# Reading side-chain swaps in a minibinder against HPr

The target is the phosphocarrier protein HPr from Halanaerobiaceae.

Target sequence: MKHLQQQVVEIRNKTGIHARSASTLVQKANSFYSEISLVYEGKEADAKSILAVMSLGIDYGREVVVKAEGEDEEFAIKTLTEFINDLEDGE

Starting binder, 94 residues: MSRDKRILLNVFAKLMNIVEEIMRIKEGEASERNIRRLRELKREMERYYRILGEVTDPELRDVRRMLVDDIRYLKGNIDRIIRRFRREMRRRRQ

Structure prediction before any mutation:
Amino acid sequence: MKHLQQQVVEIRNKTGIHARSASTLVQKANSFYSEISLVYEGKEADAKSILAVMSLGIDYGREVVVKAEGEDEEFAIKTLTEFINDLEDGE
Amino acid sequence: MSRDKRILLNVFAKLMNIVEEIMRIKEGEASERNIRRLRELKREMERYYRILGEVTDPELRDVRRMLVDDIRYLKGNIDRIIRRFRREMRRRRQ
Repeated sequence: MKHLQQQVVEIRNKTGIHARSASTLVQKANSFYSEISLVYEGKEADAKSILAVMSLGIDYGREVVVKAEGEDEEFAIKTLTEFINDLEDGE
Repeated sequence: MSRDKRILLNVFAKLMNIVEEIMRIKEGEASERNIRRLRELKREMERYYRILGEVTDPELRDVRRMLVDDIRYLKGNIDRIIRRFRREMRRRRQ
């Protein structure tokens, strides 16, 4: 069985990934051993850094790529993708 | 707005600019110029780390800690980028 190394996710919540959602995403990313990055509009940021994630300015109606490499990469991608997909407005 | 909150907001804005430049350099050419710039950015982050030490408002403690921890983490990232750049430059010379 092949490991998933990346997944494209559409940003469906109106606020995107800012402040509180970025903090939660970073906390989840830090719980994994894998290296994890987010790719947004040609920029790649370390998902374990709140400053890097905030600097991407991930907005509604765009796509982000979640990348993970490491022993728990599949679980990391699944968890972070589900988090992004489940975001609600105001988060 | 309190003095401590102004400090945090200013530091946050400056650190965001630094991180954006690190991300751009990471994807750029492995060169001595870029290594020197990364070292300058690391020193700038160390200055902001010290400025954050001036924030004592207990209501801002969690935000300050998050920024301090992120600076430490990002300095590690810079070191890794520099090591990768040096490896790439050695390969080109061989």

All structures and binding effects here are computed predictions, not experimental findings.

The binder rests its first and third helices on the target. Its Phe12, Leu15, Met16, Val19, Leu67 and Leu74 surround the target's Leu51, while its Asp70, Tyr73 and Asn77 supply hydrogen bonds. Every swap is in the binder, and each mutant is built from and compared with the best design so far, called the incumbent.

## Phe12Val, Met23Phe, Leu67Phe, Tyr73Thr

Problem: Phe12 and Leu67 touch the target's Leu51, Met23 its Ala45 and Ala52, and Tyr73 hydrogen-bonds to its Asp46. Do these swaps improve predicted binding?

Solution: No, it declines, and the mutant cannot be placed reliably. Shrinking two rings while adding two elsewhere may spoil the fit, but no single swap can be blamed.

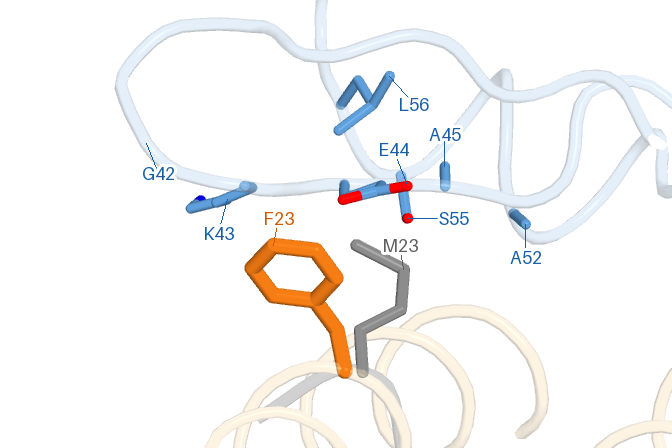
Met23Phe on the earlier pose near target Ala45 and Ala52, with the old side chain gray, the new orange and the target blue. Only one of the repeated predictions is pictured each time, with dashes for its possible hydrogen bonds; only those that persist from model to model count as bonds in the text.

## Met66Arg, Asp70Met, Leu74Ala, Asn77Tyr

Problem: On the third helix, Met66 touches the target's Ile50, Leu74 its Ser49 and Leu51, and Asp70 and Asn77 hydrogen-bond to its Ser49 and Asp46, respectively. Should these swaps go into affinity maturation?

Solution: No; they seem to undermine predicted binding, leaving the docking uncertain. One possible cost is that methionine cannot reproduce aspartate's hydrogen bonds.

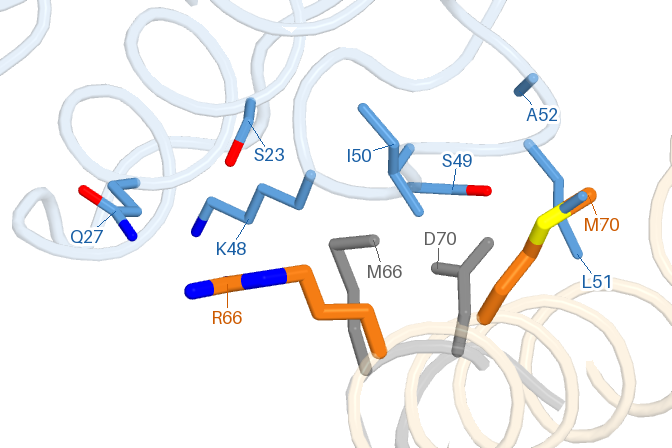
Asp70Met and Met66Arg on the earlier pose, by target Ser49, Ile50 and Leu51.

## Leu15Phe, Glu20Tyr, Met23Asp, Asp70Asn

Problem: Leu15 touches the target's Leu51, Glu20 its Ser55 and Met23 its Ala45 and Ala52; Asp70 hydrogen-bonds to its Ser49 and the backbone of Ile50 and Leu51. Do these swaps undermine the incumbent?

Solution: Yes, predicted binding weakens, with no dependable arrangement. Added bulk, a charge against alanines or the lost carboxylate could each contribute.

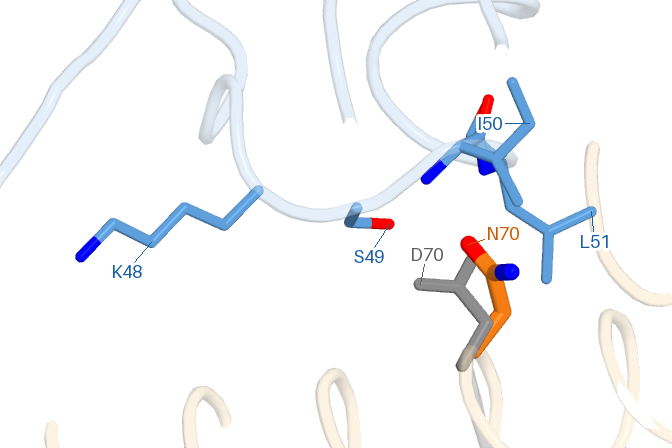
Asp70Asn on the earlier pose, by target Ser49, Ile50 and Leu51.

## Met16Lys

Problem: Met16, on the first helix, lies against the target's Leu51, Met54 and Ser55. Does lysine strengthen, weaken or preserve binding?

Solution: It weakens it, by this estimate, and the contacts are unresolved. Lysine has similar reach but probably brings an unpaired charge to a largely nonpolar patch.

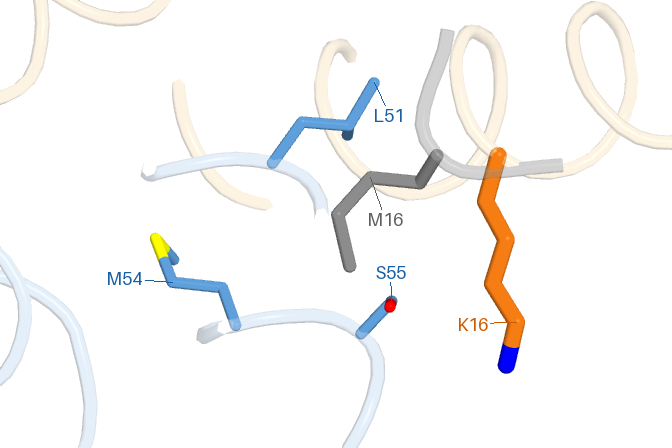
Met16Lys beside target Leu51, Met54 and Ser55.

## Val19Leu

Problem: Val19 nestles against the target's Leu51 and Ala52. Is leucine a help, a hindrance or neither?

Solution: A predicted hindrance, with no clear docking. Leucine is also hydrophobic, so its greater size or different shape is the likely problem.

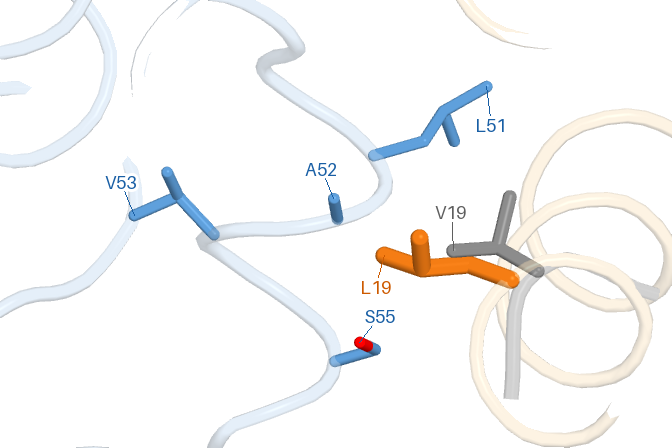
Val19Leu on the earlier pose, by target Leu51 and Ala52.

## Val19Asp

Problem: Aspartate replaces the same valine facing the target's Leu51 and Ala52. Does predicted binding improve?

Solution: No, it declines, and the placement is unreliable. Burying a carboxylate is usually costly, so this site appears to need both compactness and nonpolar character.

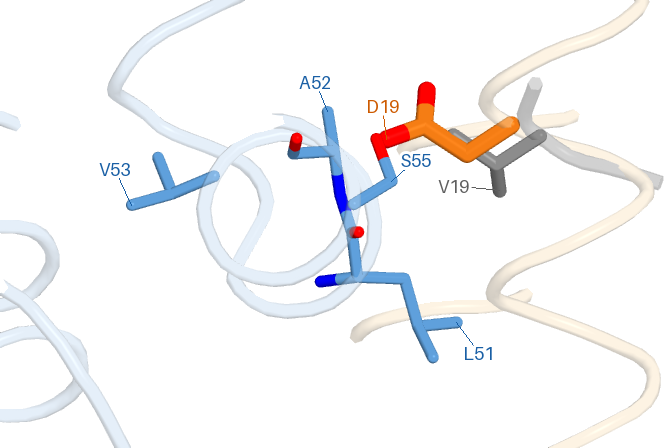
Val19Asp on the earlier pose, by target Leu51 and Ala52.

## Met16Tyr

Problem: Tyrosine replaces the methionine touching the target's Leu51, Met54 and Ser55. Should it go into affinity maturation?

Solution: No; predicted binding suffers, and no convincing complex emerges. A rigid ring may fit poorly here. Together with lysine, this suggests a preference for a flexible, uncharged chain.

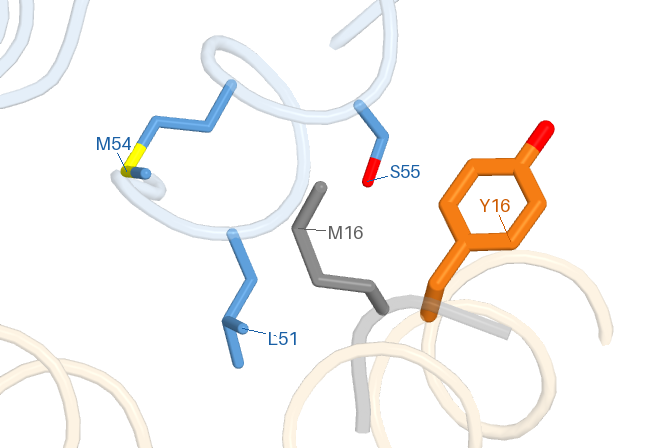
Met16Tyr beside target Leu51, Met54 and Ser55.

## Asn17Arg, Arg72Glu

Problem: Neither Asn17 on the first helix nor Arg72 on the third touches the target consistently. Do these swaps undermine the incumbent?

Solution: No, they build on it: predicted binding improves, and this mutant becomes the incumbent. Neither new residue makes lasting contact, so the interface does not explain the gain.

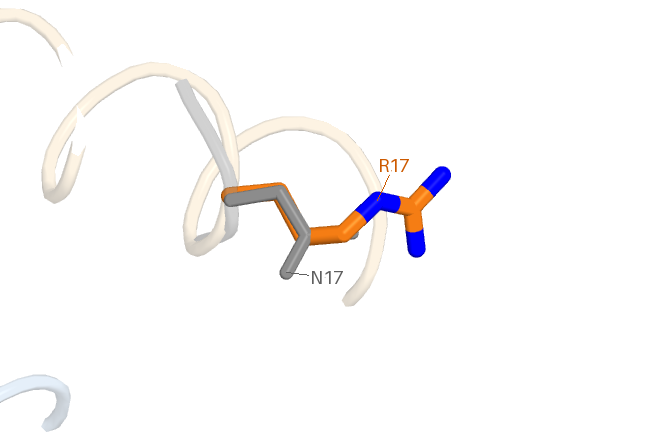
Asn17Arg, with no target residue close enough to draw.

## Met23Lys, Leu74His

Problem: Met23 covers the target's Ala45 and Ala52, and Leu74 meets its Ser49 and Leu51. Do these swaps strengthen, weaken or preserve binding?

Solution: They weaken it greatly, by this estimate, and the docking is uncertain. Both put polar groups where hydrocarbon packed, a plausible shared cause.

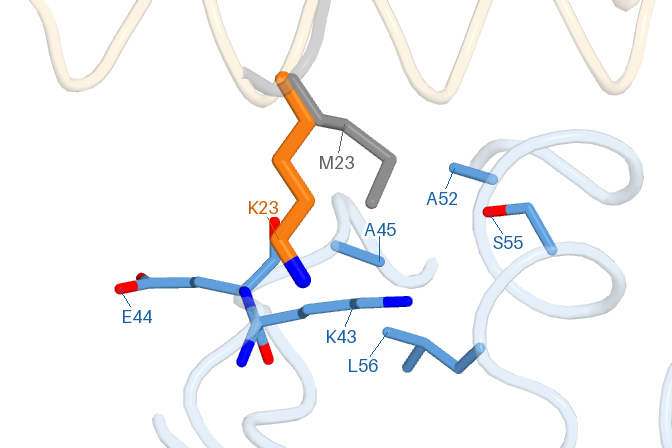
Met23Lys on the earlier pose, by target Ala45 and Ala52.

## Asp70Glu

Problem: Asp70 hydrogen-bonds to the target's Ser49 and the backbone of its Ile50 and Leu51. Is glutamate a help, a hindrance or neither?

Solution: A major hindrance in the prediction, with no trustworthy placement. The charge is unchanged, so the extra methylene may misalign the carboxylate in this particular design.

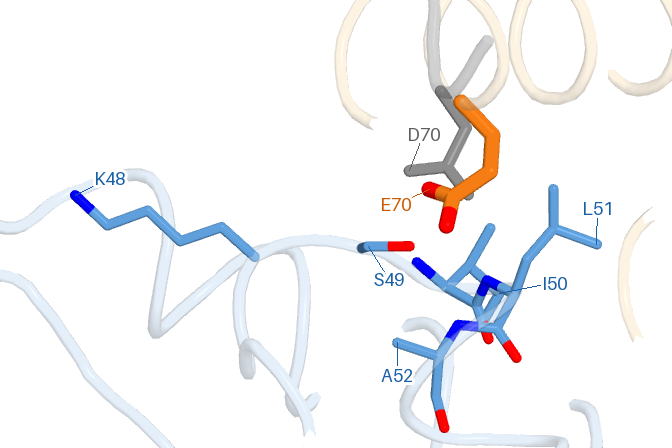
Asp70Glu on the earlier pose, by target Ser49, Ile50 and Leu51.

## Phe12Asp, Leu15Tyr

Problem: Both original residues touch the target's Leu51, and Phe12 also reaches its Met54. Do these swaps improve predicted binding?

Solution: No, it falls sharply, and the interface is unresolved. A short acid and a bulky ring may both suit Leu51 poorly, though their effects cannot be separated.

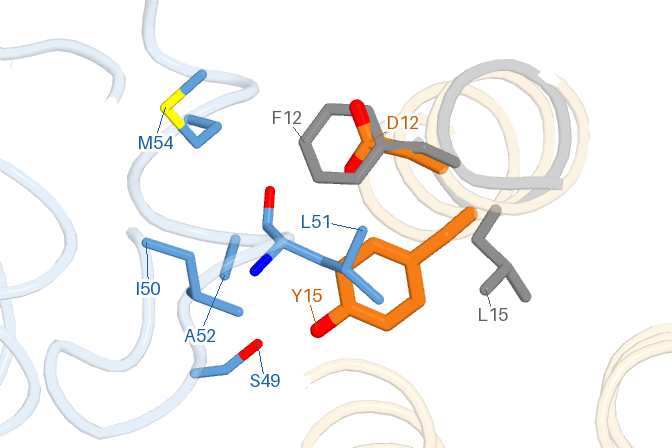
Phe12Asp and Leu15Tyr on the earlier pose, by target Leu51 and Met54.

## Met16Tyr, Met23Tyr

Problem: In this incumbent, Met16 touches the target's Met54 and Ser55, and Met23 its Ala45 and Ala52. Should two tyrosines go into affinity maturation?

Solution: No; they badly undermine predicted binding, with no settled arrangement. Met16Tyr has already lost ground alone, and the second ring brings no rescue.

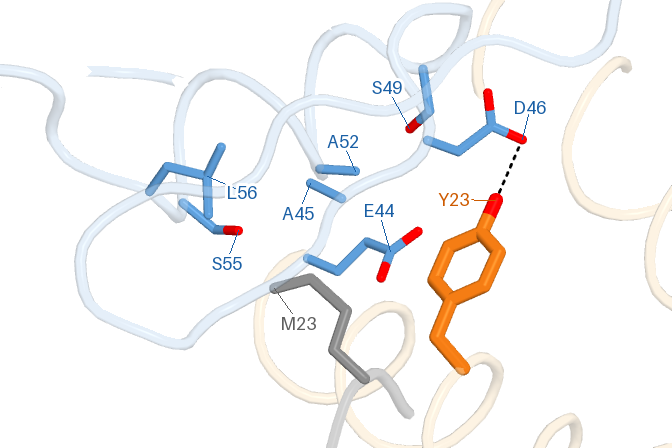
Met23Tyr near target Ala45, Asp46 and Ala52.

## Met23Leu, Asp70Asn, Tyr73Gln, Leu74Glu

Problem: Met23 touches the target's Ala45 and Ala52, Asp70 and Leu74 its Ser49 and Leu51, and Tyr73 its Asp46, Lys48 and Ser49. Do these swaps undermine the incumbent?

Solution: Yes, severely in the prediction, and the mutant docks unreliably. Reworking three neighbors on the third helix probably disrupts both hydrogen bonding and packing.

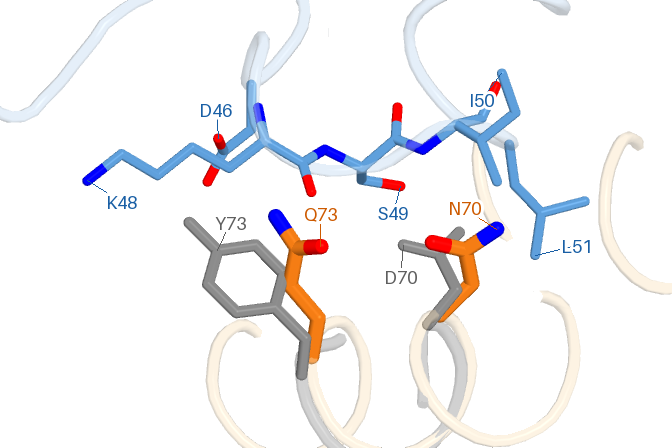
Asp70Asn and Tyr73Gln on the earlier pose, by target Asp46, Lys48 and Ser49.

## Glu27Arg, Val63Phe, Arg65Gln, Asp70Glu

Problem: Glu27 sits near a like charge, the target's Glu44. Val63 and Arg65 make no lasting contact, and Asp70 hydrogen-bonds to the target's Ser49, Ile50 and Leu51. Do these swaps strengthen, weaken or preserve binding?

Solution: They strengthen it greatly, by this estimate, and all four enter the new incumbent. Arg27 forms a salt bridge with the target's Glu44, Glu70 keeps aspartate's hydrogen bonds, and Phe63 and Gln65 have no steady contact.

Elsewhere, the binder's Lys26 gains a salt bridge to the target's Glu35, Met23 reaches its Asp46, and Met16 trades its Met54 for Leu51. The binder's Val19 loses the target's Leu51, and Leu74 loses its Ser49.

Turning repulsion into attraction is a plausible source of the gain, although no swap is isolated. Asp70Glu alone is strongly unfavorable, so its companions may shift the binder enough to accommodate it.

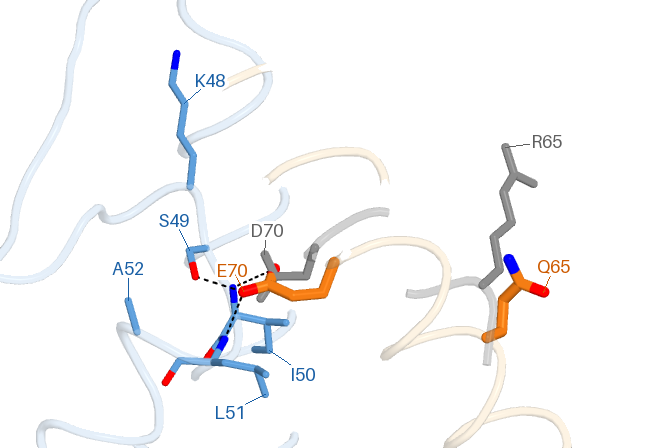
Asp70Glu and Arg65Gln, with target Ser49, Ile50 and Leu51.

## Leu15Ile

Problem: Leu15 rests on the target's Leu51. Is its isomer a help, a hindrance or neither?

Solution: A large predicted hindrance. Ile15 still touches the target's Leu51, so contacts alone do not explain it. Branching nearer the backbone may subtly disturb the packing or the helix.

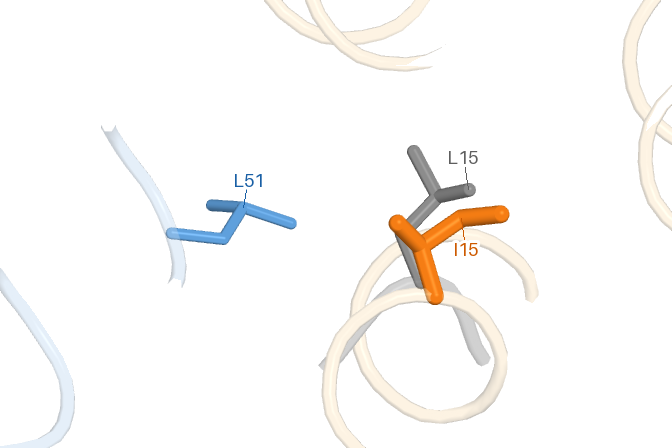
Leu15Ile beside target Leu51.

## Tyr73Asp

Problem: Tyr73 hydrogen-bonds to the target's Asp46 and lies along its Lys48 and Ser49. Does aspartate improve predicted binding?

Solution: No, it drops steeply, with no credible docking. Aspartate lacks the ring's surface and hydroxyl donor, and probably repels the target's Asp46.

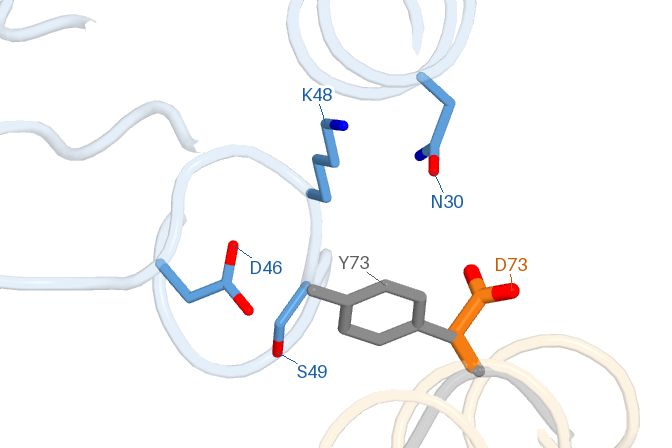
Tyr73Asp on the earlier pose, by target Asp46, Lys48 and Ser49.

## Val19Thr, Leu67Ile

Problem: Val19 now touches the target's Ala52, while Leu67 only grazes its Leu51. Should these swaps go into affinity maturation?

Solution: No; predicted binding is much weaker and the placement doubtful. Threonine keeps valine's shape but adds a hydroxyl, which may be unwelcome here; Leu67Ile could also contribute.

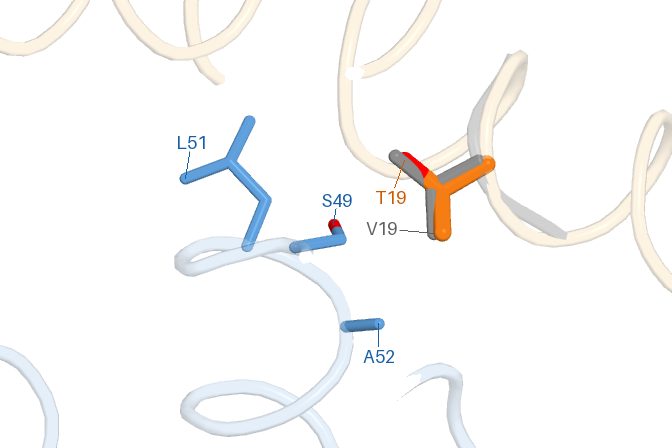
Val19Thr on the earlier pose, by target Leu51 and Ala52.

## Phe12Tyr, Tyr73Asp

Problem: Phe12 now touches just the target's Leu51, and Tyr73 meets its Asp46, Lys48 and Ser49. Do these swaps undermine the incumbent?

Solution: Yes, heavily in the prediction, leaving the contacts unresolved. Tyr73Asp causes a large loss alone, so this says little about Phe12Tyr.

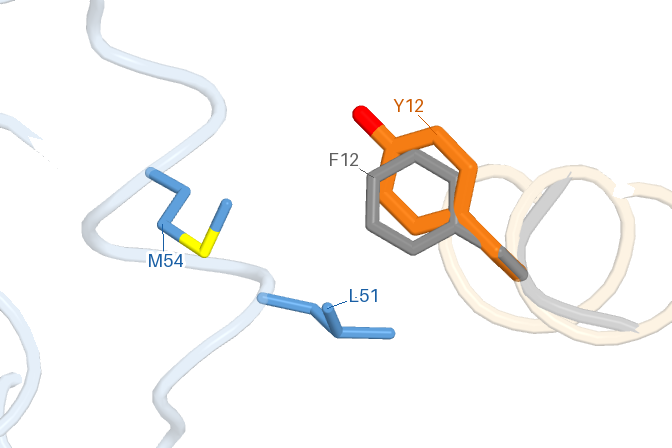
Phe12Tyr on the earlier pose, by target Leu51 and Met54.

## Phe12Lys

Problem: Lysine replaces the ring touching the target's Leu51. Does it strengthen, weaken or preserve binding?

Solution: It strengthens it, by this estimate, and the swap is kept. Lys12 still touches the target's Leu51, while the binder's Met16 loses the target's Ser55. Lysine's hydrocarbon stem may provide the packing while its charge stays in water, but no new contact explains the gain.

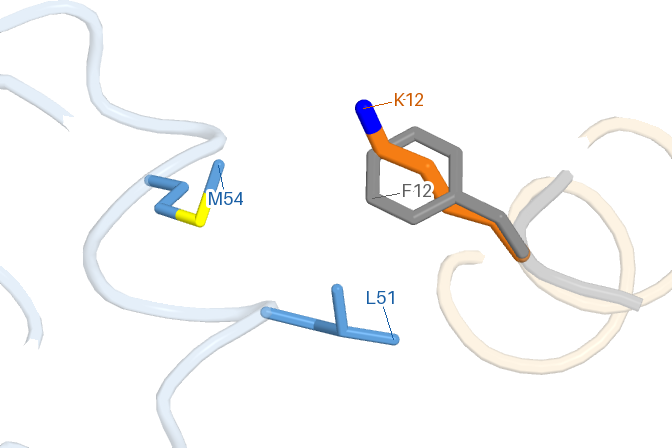
Phe12Lys beside target Leu51 and Met54.

## What the target wants

The best design carries Phe12Lys, Asn17Arg, Glu27Arg, Val63Phe, Arg65Gln, Asp70Glu and Arg72Glu. It is predicted to bind far better than the start, with a confidently modelled interface.

Final sequence: MSRDKRILLNVKAKLMRIVEEIMRIKRGEASERNIRRLRELKREMERYYRILGEVTDPELRDFRQMLVDEIEYLKGNIDRIIRRFRREMRRRRQ

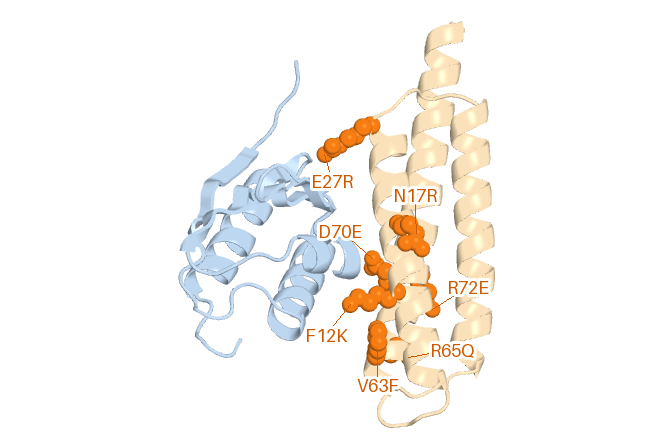
The final complex, with the target pale blue, the binder pale orange and changed side chains as orange spheres.

The predictions favor close nonpolar packing on the target's Ile50, Leu51 and Ala52, supplied by the binder's Leu15, Met16, Val19, Met66 and Leu67. Binder position 12 needs no ring and does better with lysine. Met23 covers the target's Ala45 and Asp46, though its replacements appear only in combinations.

Polar contacts complete the modelled interface. Binder Tyr73 hydrogen-bonds to the target's Asp46, and a carboxylate at binder position 70 engages the target's Ser49 and adjacent backbone, with the suitable length depending on the other swaps. Positive residues at binder positions 26 and 27 pair with the target's Glu35 and Glu44.

The predictions disfavor lysine or tyrosine at binder position 16, extra bulk or an acid at 19, and aspartate at 73. Even conservative swaps such as Leu15Ile, or Asp70Glu on its own, carry a large predicted cost.